# Nanobody replacements at an interface with MinC

The target was the septum site-determining protein MinC from Pseudomonadota.

Target sequence: AASGGLMLKAPLRSGKAIVHPDGDVIVLGSVASGSEIIAAGSIHVYGTLRGRASAGALGNRGARIFCRKNEAELLAVDGWYVTAEEMEGVSRGKPVQAFLDGDALRVSTLS

Starting nanobody, numbered sequentially along the chain: QVQLVESGGGSVQAGGSLRLSCAASGYISDGQIVGWFRQAPGKEREGVAALFPRYDVLYYADSVKGRFTVSLDNAKNTVYLQMNSLKPEDTALYYCAAKDRPSPSSTSRRSPSYWGQGTQVTVSA

Structure prediction before any mutation:
Amino acid sequence: AASGGLMLKAPLRSGKAIVHPDGDVIVLGSVASGSEIIAAGSIHVYGTLRGRASAGALGNRGARIFCRKNEAELLAVDGWYVTAEEMEGVSRGKPVQAFLDGDALRVSTLS
Amino acid sequence: QVQLVESGGGSVQAGGSLRLSCAASGYISDGQIVGWFRQAPGKEREGVAALFPRYDVLYYADSVKGRFTVSLDNAKNTVYLQMNSLKPEDTALYYCAAKDRPSPSSTSRRSPSYWGQGTQVTVSA
Repeated sequence: AASGGLMLKAPLRSGKAIVHPDGDVIVLGSVASGSEIIAAGSIHVYGTLRGRASAGALGNRGARIFCRKNEAELLAVDGWYVTAEEMEGVSRGKPVQAFLDGDALRVSTLS
Repeated sequence: QVQLVESGGGSVQAGGSLRLSCAASGYISDGQIVGWFRQAPGKEREGVAALFPRYDVLYYADSVKGRFTVSLDNAKNTVYLQMNSLKPEDTALYYCAAKDRPSPSSTSRRSPSYWGQGTQVTVSA
């Protein structure tokens, strides 16, 4: 992680938000439905991601989102995003990374 | 649908101050990220200062912390950047930006960003 990373050593509970404009966010736990993470850098969720996650929020196109189980409402990098509907039957329920590939946000299964 | 017009740029000697203004022609919602970016010749555009109004969170680049202050006047629909203790390294074209927070949508794969045309700041030694 880059200098200025933020580590949350507990689950992010429903209705809560993390807004970290100085770097990466690491969550050692799950992220509840109705919660939100906004980070200038990358987002790492060591658990199930059910809320919304927006990496690279200040223009870092190289930022990525990682989670152990993808149940997200929305994943975004630098304003490019996919929704739960678009991920149904493709990447939902799986360990994934999300990243920009040209003009598209890709969500790939982690092996 | 937000149009942004910067003003307040100019030339100043090192140690001086300038205040940039960014007048918005449309509504700035609390769900947007608003702030200032700059680009020096031959360099990439970088974030300088930003506000996350919904969350009451501020961002400043390390190079400007303690010297620059960003603020938003909702009544005037105007974003400000107070720049104190200016250094030659601060010389750049300064852009105001408003970025929509991504939200569920079936129509577009990118949330909108709105940019002004920029205002030049030149700091002489």

All structures and outcomes described here were predicted by computation, and none was measured experimentally.

## Lys99→Pro/Ser103→Gln/Ser111→Thr

With Lys99→Pro/Ser103→Gln/Ser111→Thr in the nanobody's CDR3, the modelled interface deteriorated sharply from the starting design. Pro99 lost a marginal contact with MinC Ala57. Gln103 gained a backbone hydrogen bond to target Tyr81, and Thr111 packed against that tyrosine, but the pose shifted and nanobody Pro102 left target Ala76. The new contacts apparently did not compensate for the rearrangement.

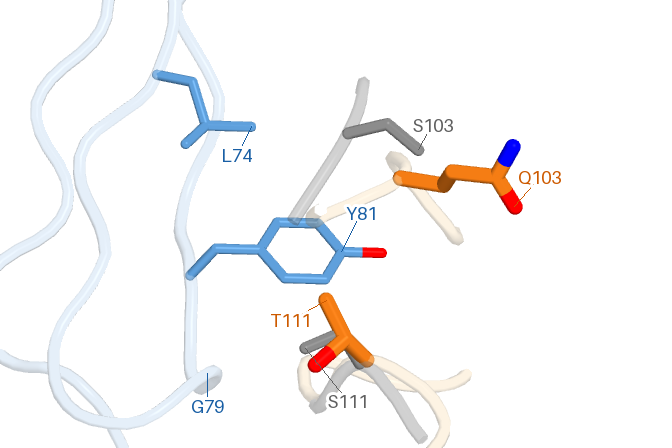
Ser111→Thr and Ser103→Gln are shown with old side chains in gray, new ones in orange, and MinC Leu74, Gly79 and Tyr81 in blue. Only one of the repeated predictions is pictured each time, with dashes for its possible hydrogen bonds; the description keeps to bonds found in a majority of the models.

## Tyr55→Phe/Ser103→Tyr/Ser111→Phe

Tyr55→Phe/Ser103→Tyr/Ser111→Phe was predicted to be deleterious. In CDR2, Phe55 still covered MinC Ala17, Val19 and Ile38 but lacked the hydrogen bond to Glu36. Tyr103 only grazed target Leu74, while Phe111 added packing against target Tyr81. The missing tyrosine hydroxyl at position 55 was a plausible cost, although this step did not isolate it.

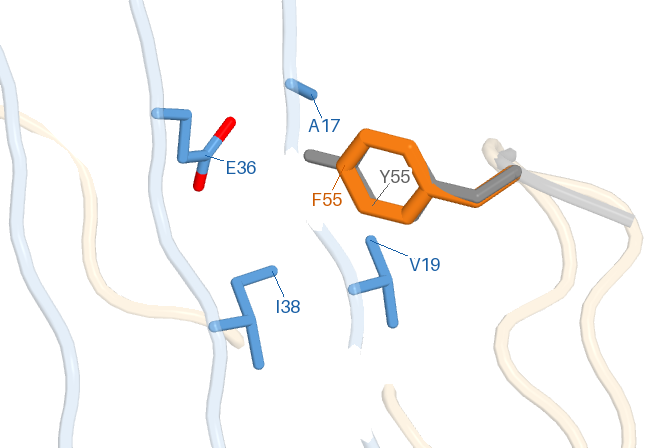
Tyr55→Phe is shown with MinC Ala17, Val19, Glu36 and Ile38.

## Lys99→Leu/Ser106→Asp/Arg109→His

Predicted affinity rose with Lys99→Leu/Ser106→Asp/Arg109→His, and this CDR3 variant became the current lead. Where Ser106 had made no stable contact, Asp106 packed against MinC Tyr81 and hydrogen-bonded to it. His109 kept the backbone pairing with that tyrosine and exchanged a salt bridge to target Glu86 for a hydrogen bond. Leu99 stayed peripheral. Asp106 offered the most visible explanation, but any of the three could have contributed.

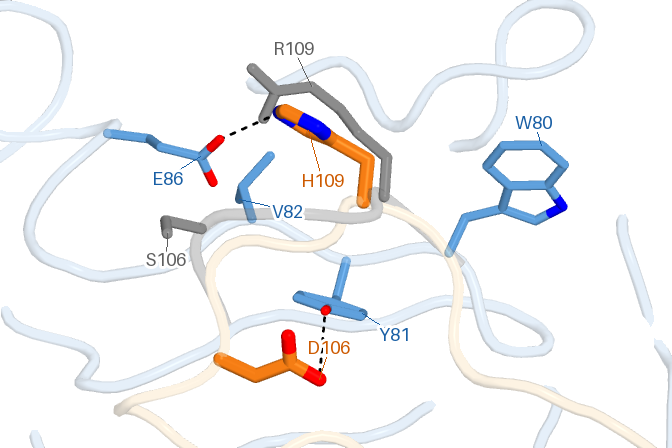
Arg109→His and Ser106→Asp appear beside MinC Trp80, Tyr81, Val82 and Glu86.

## Phe52→Pro/Val57→Leu/Leu99→Met

The combination Phe52→Pro/Val57→Leu/Leu99→Met was predicted to be strongly deleterious. In the current lead, CDR2 residues Phe52 and Val57 both rested on MinC Val19 and Pro21. The variant could not be placed reliably on the target, so its contacts were unknown. Exchanging a broad aromatic ring for a backbone-constraining proline may have undermined this hydrophobic patch.

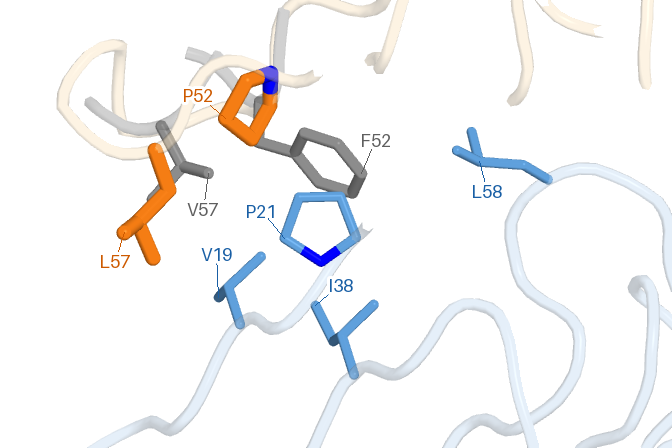
Phe52→Pro and Val57→Leu are superimposed on the earlier pose, near MinC Val19, Pro21, Ile38 and Leu58.

## Pro102→His/Ser103→Glu/His109→Leu

Predicted affinity fell steeply after Pro102→His/Ser103→Glu/His109→Leu. Pro102 had nestled against MinC Leu74, Ala76 and Tyr81; histidine retained only the tyrosine and added a backbone hydrogen bond to target Arg52, which Glu103 scarcely reached. Leu109 lost the hydrogen bonds to target Tyr81 and Glu86. Two CDR3 attachment points were thus disturbed together, probably outweighing new packing elsewhere.

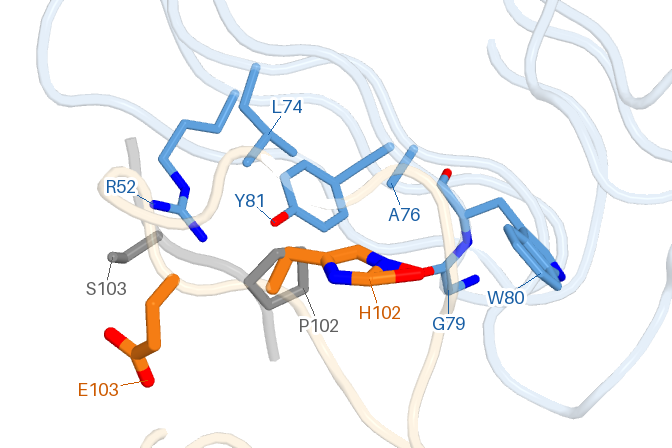
Pro102→His and Ser103→Glu are shown among MinC Arg52, Leu74, Ala76 and Tyr81.

## Ser103→Gln/Asp106→Trp/Ser111→Pro

Ser103→Gln/Asp106→Trp/Ser111→Pro made the modelled interface deteriorate markedly. Gln103 remained marginal, and Trp106 lost the aspartate's contacts with MinC Tyr81. Pro111, which has no amide hydrogen to donate, no longer hydrogen-bonded to target Gly79. A new salt bridge from nanobody Arg110 to target Asp78 was apparently too little compensation.

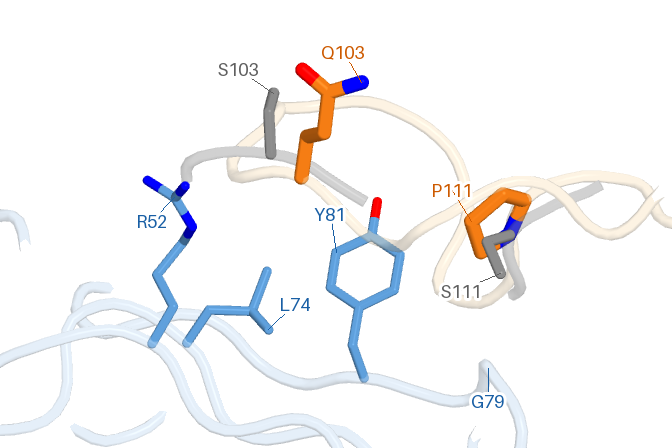
Ser111→Pro and Ser103→Gln appear with MinC Arg52, Leu74, Gly79 and Tyr81.

## Leu58→Val/Pro104→Trp/Arg110→Tyr

A large fall in predicted affinity followed the nanobody replacements Leu58→Val/Pro104→Trp/Arg110→Tyr. Locally, little was lost: Val58 gave up a faint contact with MinC Pro21, Trp104 reached target Glu73 as well as Arg52, and Tyr110 still lay against target Trp80. However, nanobody His109 and Ser111 lost their backbone pairing with MinC Tyr81 and Gly79, suggesting that the loop no longer sat as before.

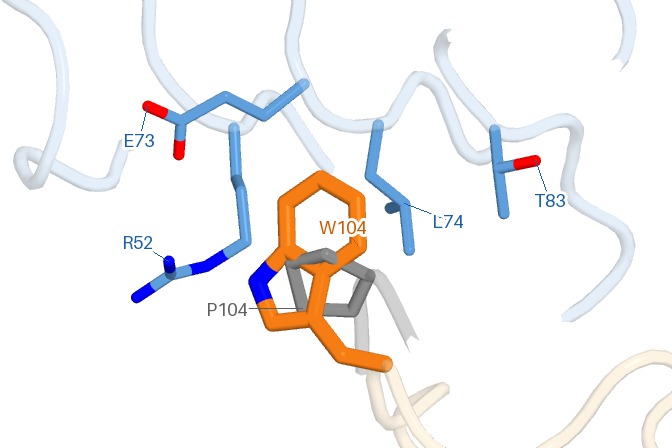
Pro104→Trp is shown with MinC Arg52, Glu73, Leu74 and Thr83.

## Phe52→Leu

On its own, Phe52→Leu was predicted to be highly deleterious. The phenylalanine had spanned MinC Val19, Pro21 and Leu58, whereas leucine merely brushed Ala17 and Glu36 in a shifted pose. Nanobody Tyr55 came off target Val19 and Ile38, and Val57 off target Pro21. The ring therefore seemed to seat the surrounding CDR2 surface in a way that a smaller aliphatic group could not.

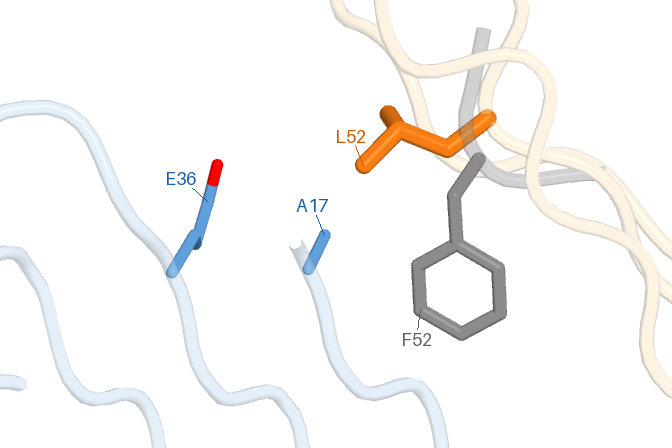
Phe52→Leu appears near MinC Ala17 and Glu36, with the old binder superimposed on the new pose.

## Val57→Ile

The modelled interface deteriorated greatly with Val57→Ile. Isoleucine kept the contact with MinC Val19 but lost Pro21. The site may have had little room for an extra carbon, although this modest contact change did not fully explain so large an effect.

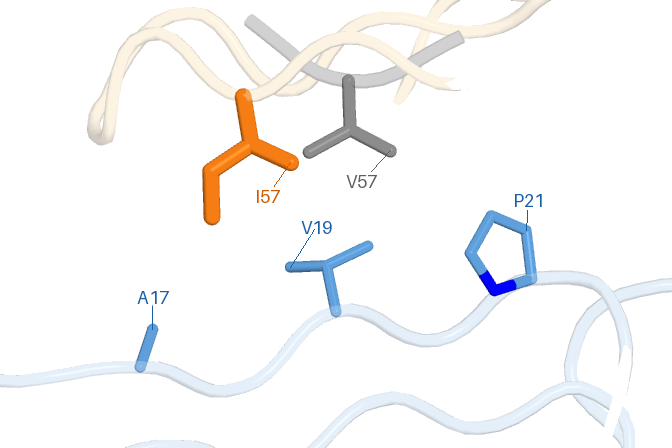
Val57→Ile is shown beside MinC Ala17, Val19 and Pro21.

## Ser108→Leu

With Ser108→Leu in CDR3, predicted affinity fell. The backbone hydrogen bond to MinC Tyr81 persisted, and nanobody Pro102 even gained packing against target Gly79. The contacts did not account for the decline, though the larger hydrophobic side chain found no partner of its own on the target.

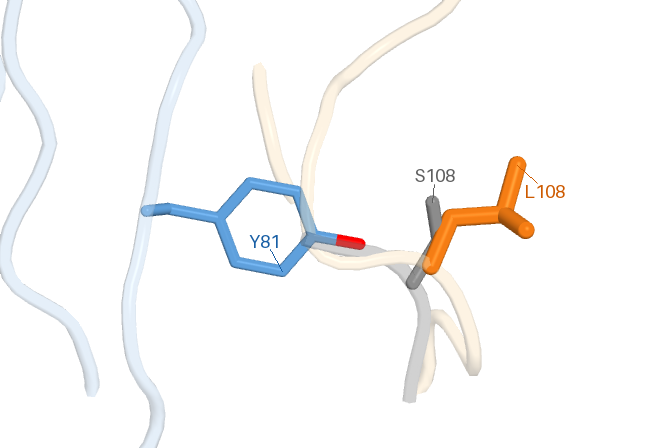
Ser108→Leu is shown next to MinC Tyr81.

## Ser108→Gly

Ser108→Gly was predicted to be beneficial and was carried into the current lead. Glycine made the same backbone hydrogen bond to MinC Tyr81 as serine and leucine had. Since the three fared better as the side chain shrank, reduced crowding or greater backbone freedom was a reasonable inference.

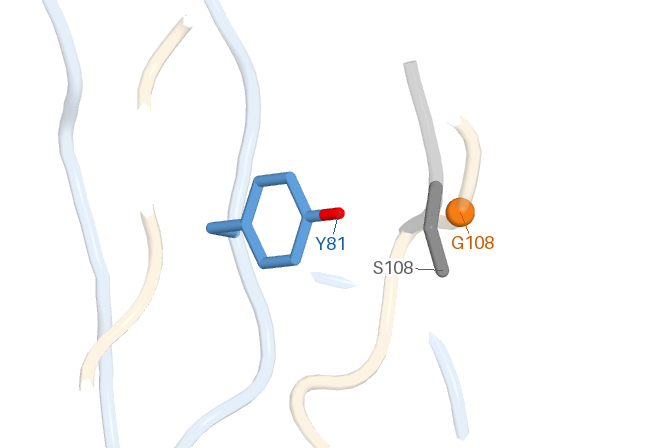
Ser108→Gly is shown next to MinC Tyr81.

## Ser111→Ala

Ser111→Ala was predicted to be neutral, leaving the current lead unchanged. Alanine preserved the backbone pairing with MinC Gly79 and replaced the serine's additional hydrogen bond to that residue with packing. The hydroxyl thus appeared dispensable.

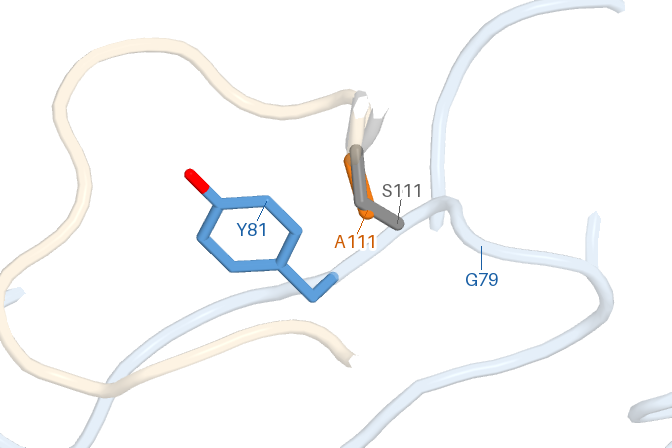
Ser111→Ala appears with MinC Gly79 and Tyr81.

## Arg101→Ile/Ser105→Asp/Ser111→Ala

The modelled interface improved with Arg101→Ile/Ser105→Asp/Ser111→Ala, and all three replacements entered the current lead. Ile101 gave up a salt bridge to MinC Glu36 but still packed against Ile38. Asp105 made no lasting contact, Ala111 behaved as before, and Ile33 in CDR1 gained packing against target Ala57.

Because Ala111 alone had been neutral, the gain probably involved the other replacements. Isoleucine may have supplied the hydrophobic contact without the cost of partly burying a charge, but its effect was not isolated.

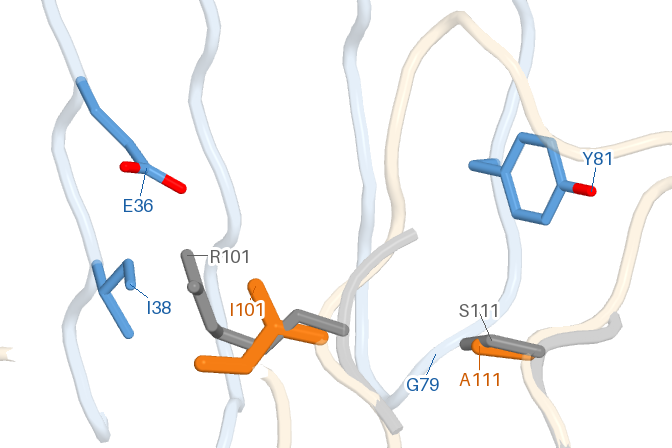
Arg101→Ile and Ser111→Ala are shown with MinC Glu36, Ile38, Gly79 and Tyr81.

## Ile33→Phe/Leu58→Ile/Asp106→Asn

Predicted affinity fell sharply when the nanobody received Ile33→Phe/Leu58→Ile/Asp106→Asn. Ile33 had contacted both Ala57 and Leu58 in a MinC loop, and phenylalanine retained only the latter. Nanobody Ile58 lost a glancing contact with target Pro21, while Asn106 still packed against target Tyr81. A poorer fit at position 33 was possible, but could not be separated from the other changes.

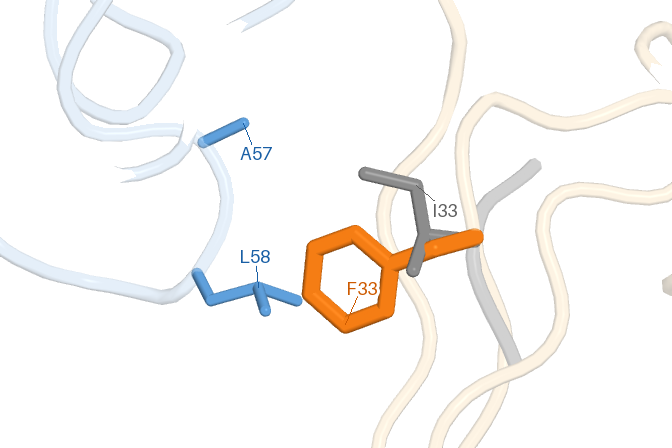
Ile33→Phe appears beside MinC Ala57 and Leu58.

## Gly31→Asn/Gln32→Tyr/Asp100→Arg

Gly31→Asn/Gln32→Tyr/Asp100→Arg left predicted affinity about the same and was not kept. None of these CDR1 and CDR3 positions engaged MinC consistently before or after, which probably explained why even a charge reversal was tolerated.

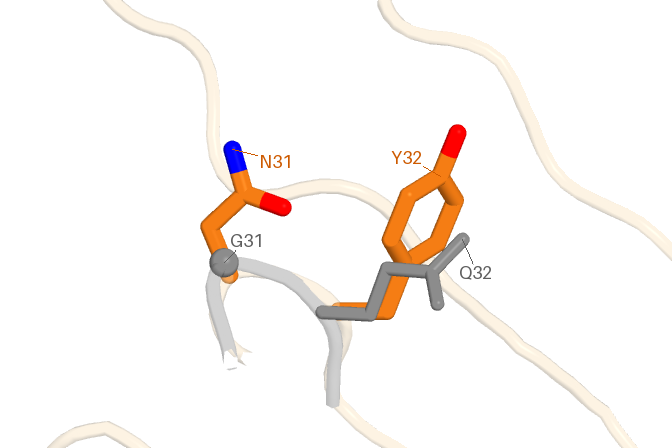
Gly31→Asn and Gln32→Tyr are shown with no MinC residue near enough to draw.

## Ser29→Asp/Asp56→Gly/Ser103→Thr

The modelled interface held steady with Ser29→Asp/Asp56→Gly/Ser103→Thr, so the current lead stood. Positions 29 in CDR1 and 56 in CDR2 had no stable target partner in either form. Thr103, like the serine, only skimmed MinC Leu74.

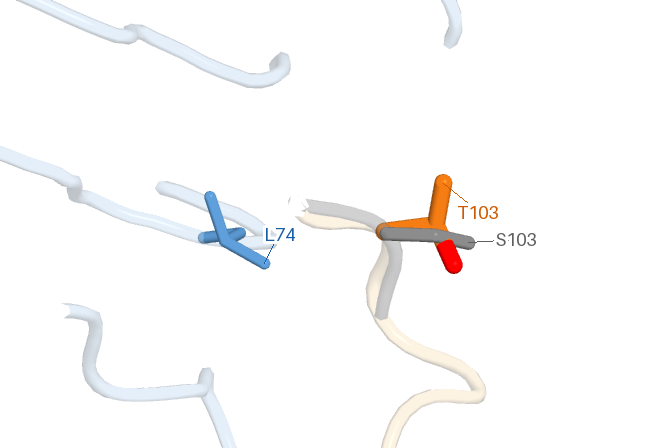
Ser103→Thr is shown near MinC Leu74.

## Ser103→Thr

Taken alone, Ser103→Thr was also predicted to be neutral and was not retained. The added methyl group did not turn the slight contact with MinC Leu74 into firm packing.

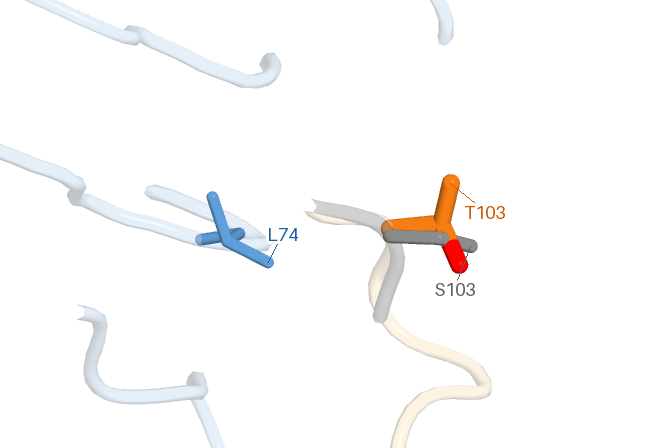
The single replacement Ser103→Thr appears with MinC Leu74.

## Pro102→Arg

Pro102→Arg caused a steep fall in predicted affinity. Proline had fitted against MinC Leu74, Ala76, Gly79 and Tyr81. Arginine abandoned that packing for a salt bridge to target Glu36, bringing its positive charge close to target Arg52, which also lost contact with nanobody Pro104. Lost nonpolar packing and charge repulsion probably outweighed the new ion pair.

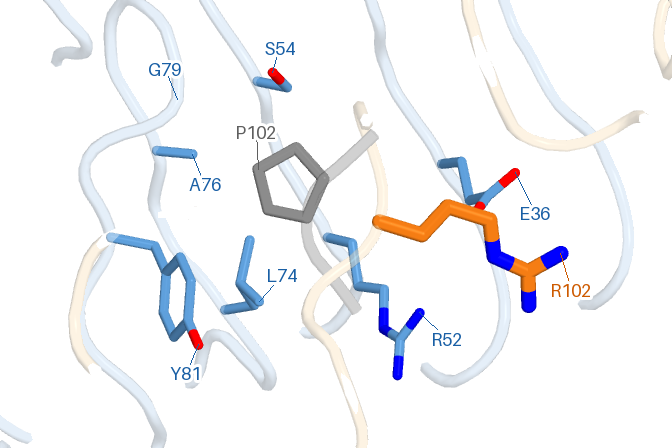
Pro102→Arg is shown among MinC Glu36, Arg52, Leu74, Ala76, Gly79 and Tyr81.

## Ala50→Thr/Pro104→Ile/Ala111→Met

With Ala50→Thr/Pro104→Ile/Ala111→Met, the modelled interface deteriorated severely. Ile104 contacted MinC Glu73 in place of Arg52 and Leu74. Met111 kept its backbone bond to target Gly79 but moved its packing to Tyr81. In CDR2, position 50 lost a light contact with target Leu58, and Phe52 came off that residue too. Changes in either loop could have been responsible.

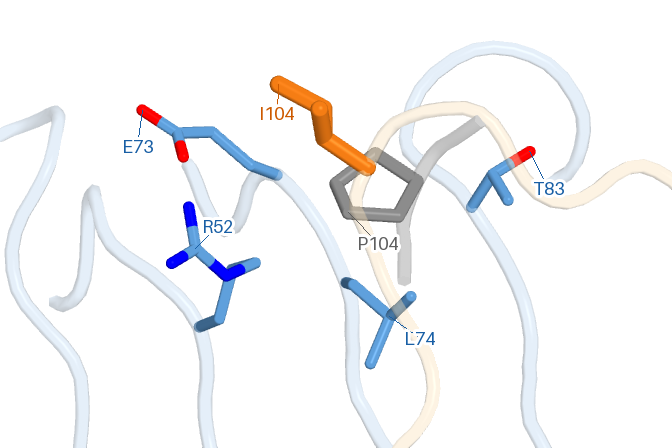
Pro104→Ile appears with MinC Arg52, Glu73, Leu74 and Thr83.

## The resulting design and what the predictions favored

The best design came from the Arg101→Ile/Ser105→Asp/Ser111→Ala step and also carried Lys99→Leu, Ser106→Asp, Ser108→Gly and Arg109→His, all in CDR3. Its interface was modelled with confidence and was greatly improved over the start.

Final sequence: QVQLVESGGGSVQAGGSLRLSCAASGYISDGQIVGWFRQAPGKEREGVAALFPRYDVLYYADSVKGRFTVSLDNAKNTVYLQMNSLKPEDTALYYCAALDIPSPDDTGHRAPSYWGQGTQVTVSA

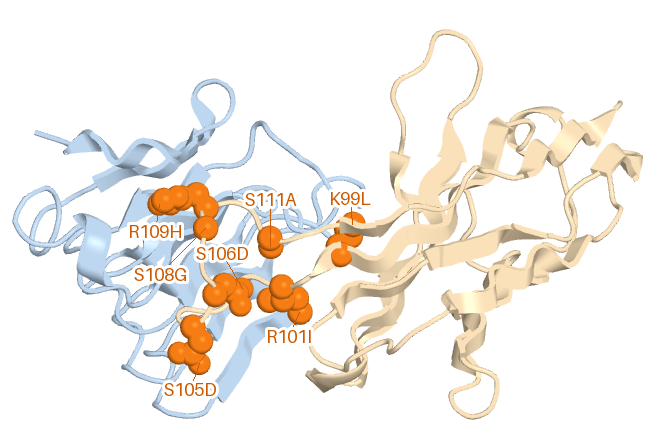
The whole complex is shown with MinC in pale blue, the nanobody in pale orange, and side chains that differ from the start as orange spheres.

The predictions favored a closely fitted hydrophobic surface over MinC Ala17, Val19, Pro21, Ile38, Ala57 and Leu58. On the nanobody, this meant an aromatic Phe52 and a compact Val57, where even conservative single replacements were costly. Ile33, Tyr59, Ile101 and framework Phe37 completed the surface, along with Tyr55, which also hydrogen-bonded to target Glu36.

In CDR3, they favored Pro102 against MinC Leu74, Ala76 and Tyr81, and backbone hydrogen bonds from nanobody residues 107–109 and 111 to target Tyr81 and Gly79. Glycine did best at 108, and either serine or alanine suited 111. The preferred loop also placed Pro104 on target Arg52 and Leu74, Asp106 on Tyr81, His109 on Glu86 and Arg110 on Trp80, although these nanobody positions were only varied in combination.

The predictions argued against shrinking position 52, enlarging 57 or 108, putting a positive charge at 102 near target Arg52, or disrupting the backbone pairing. Every combination with a larger residue or proline at 111 also fared worse, and new salt bridges did not rescue designs that had given up core packing or backbone hydrogen bonds.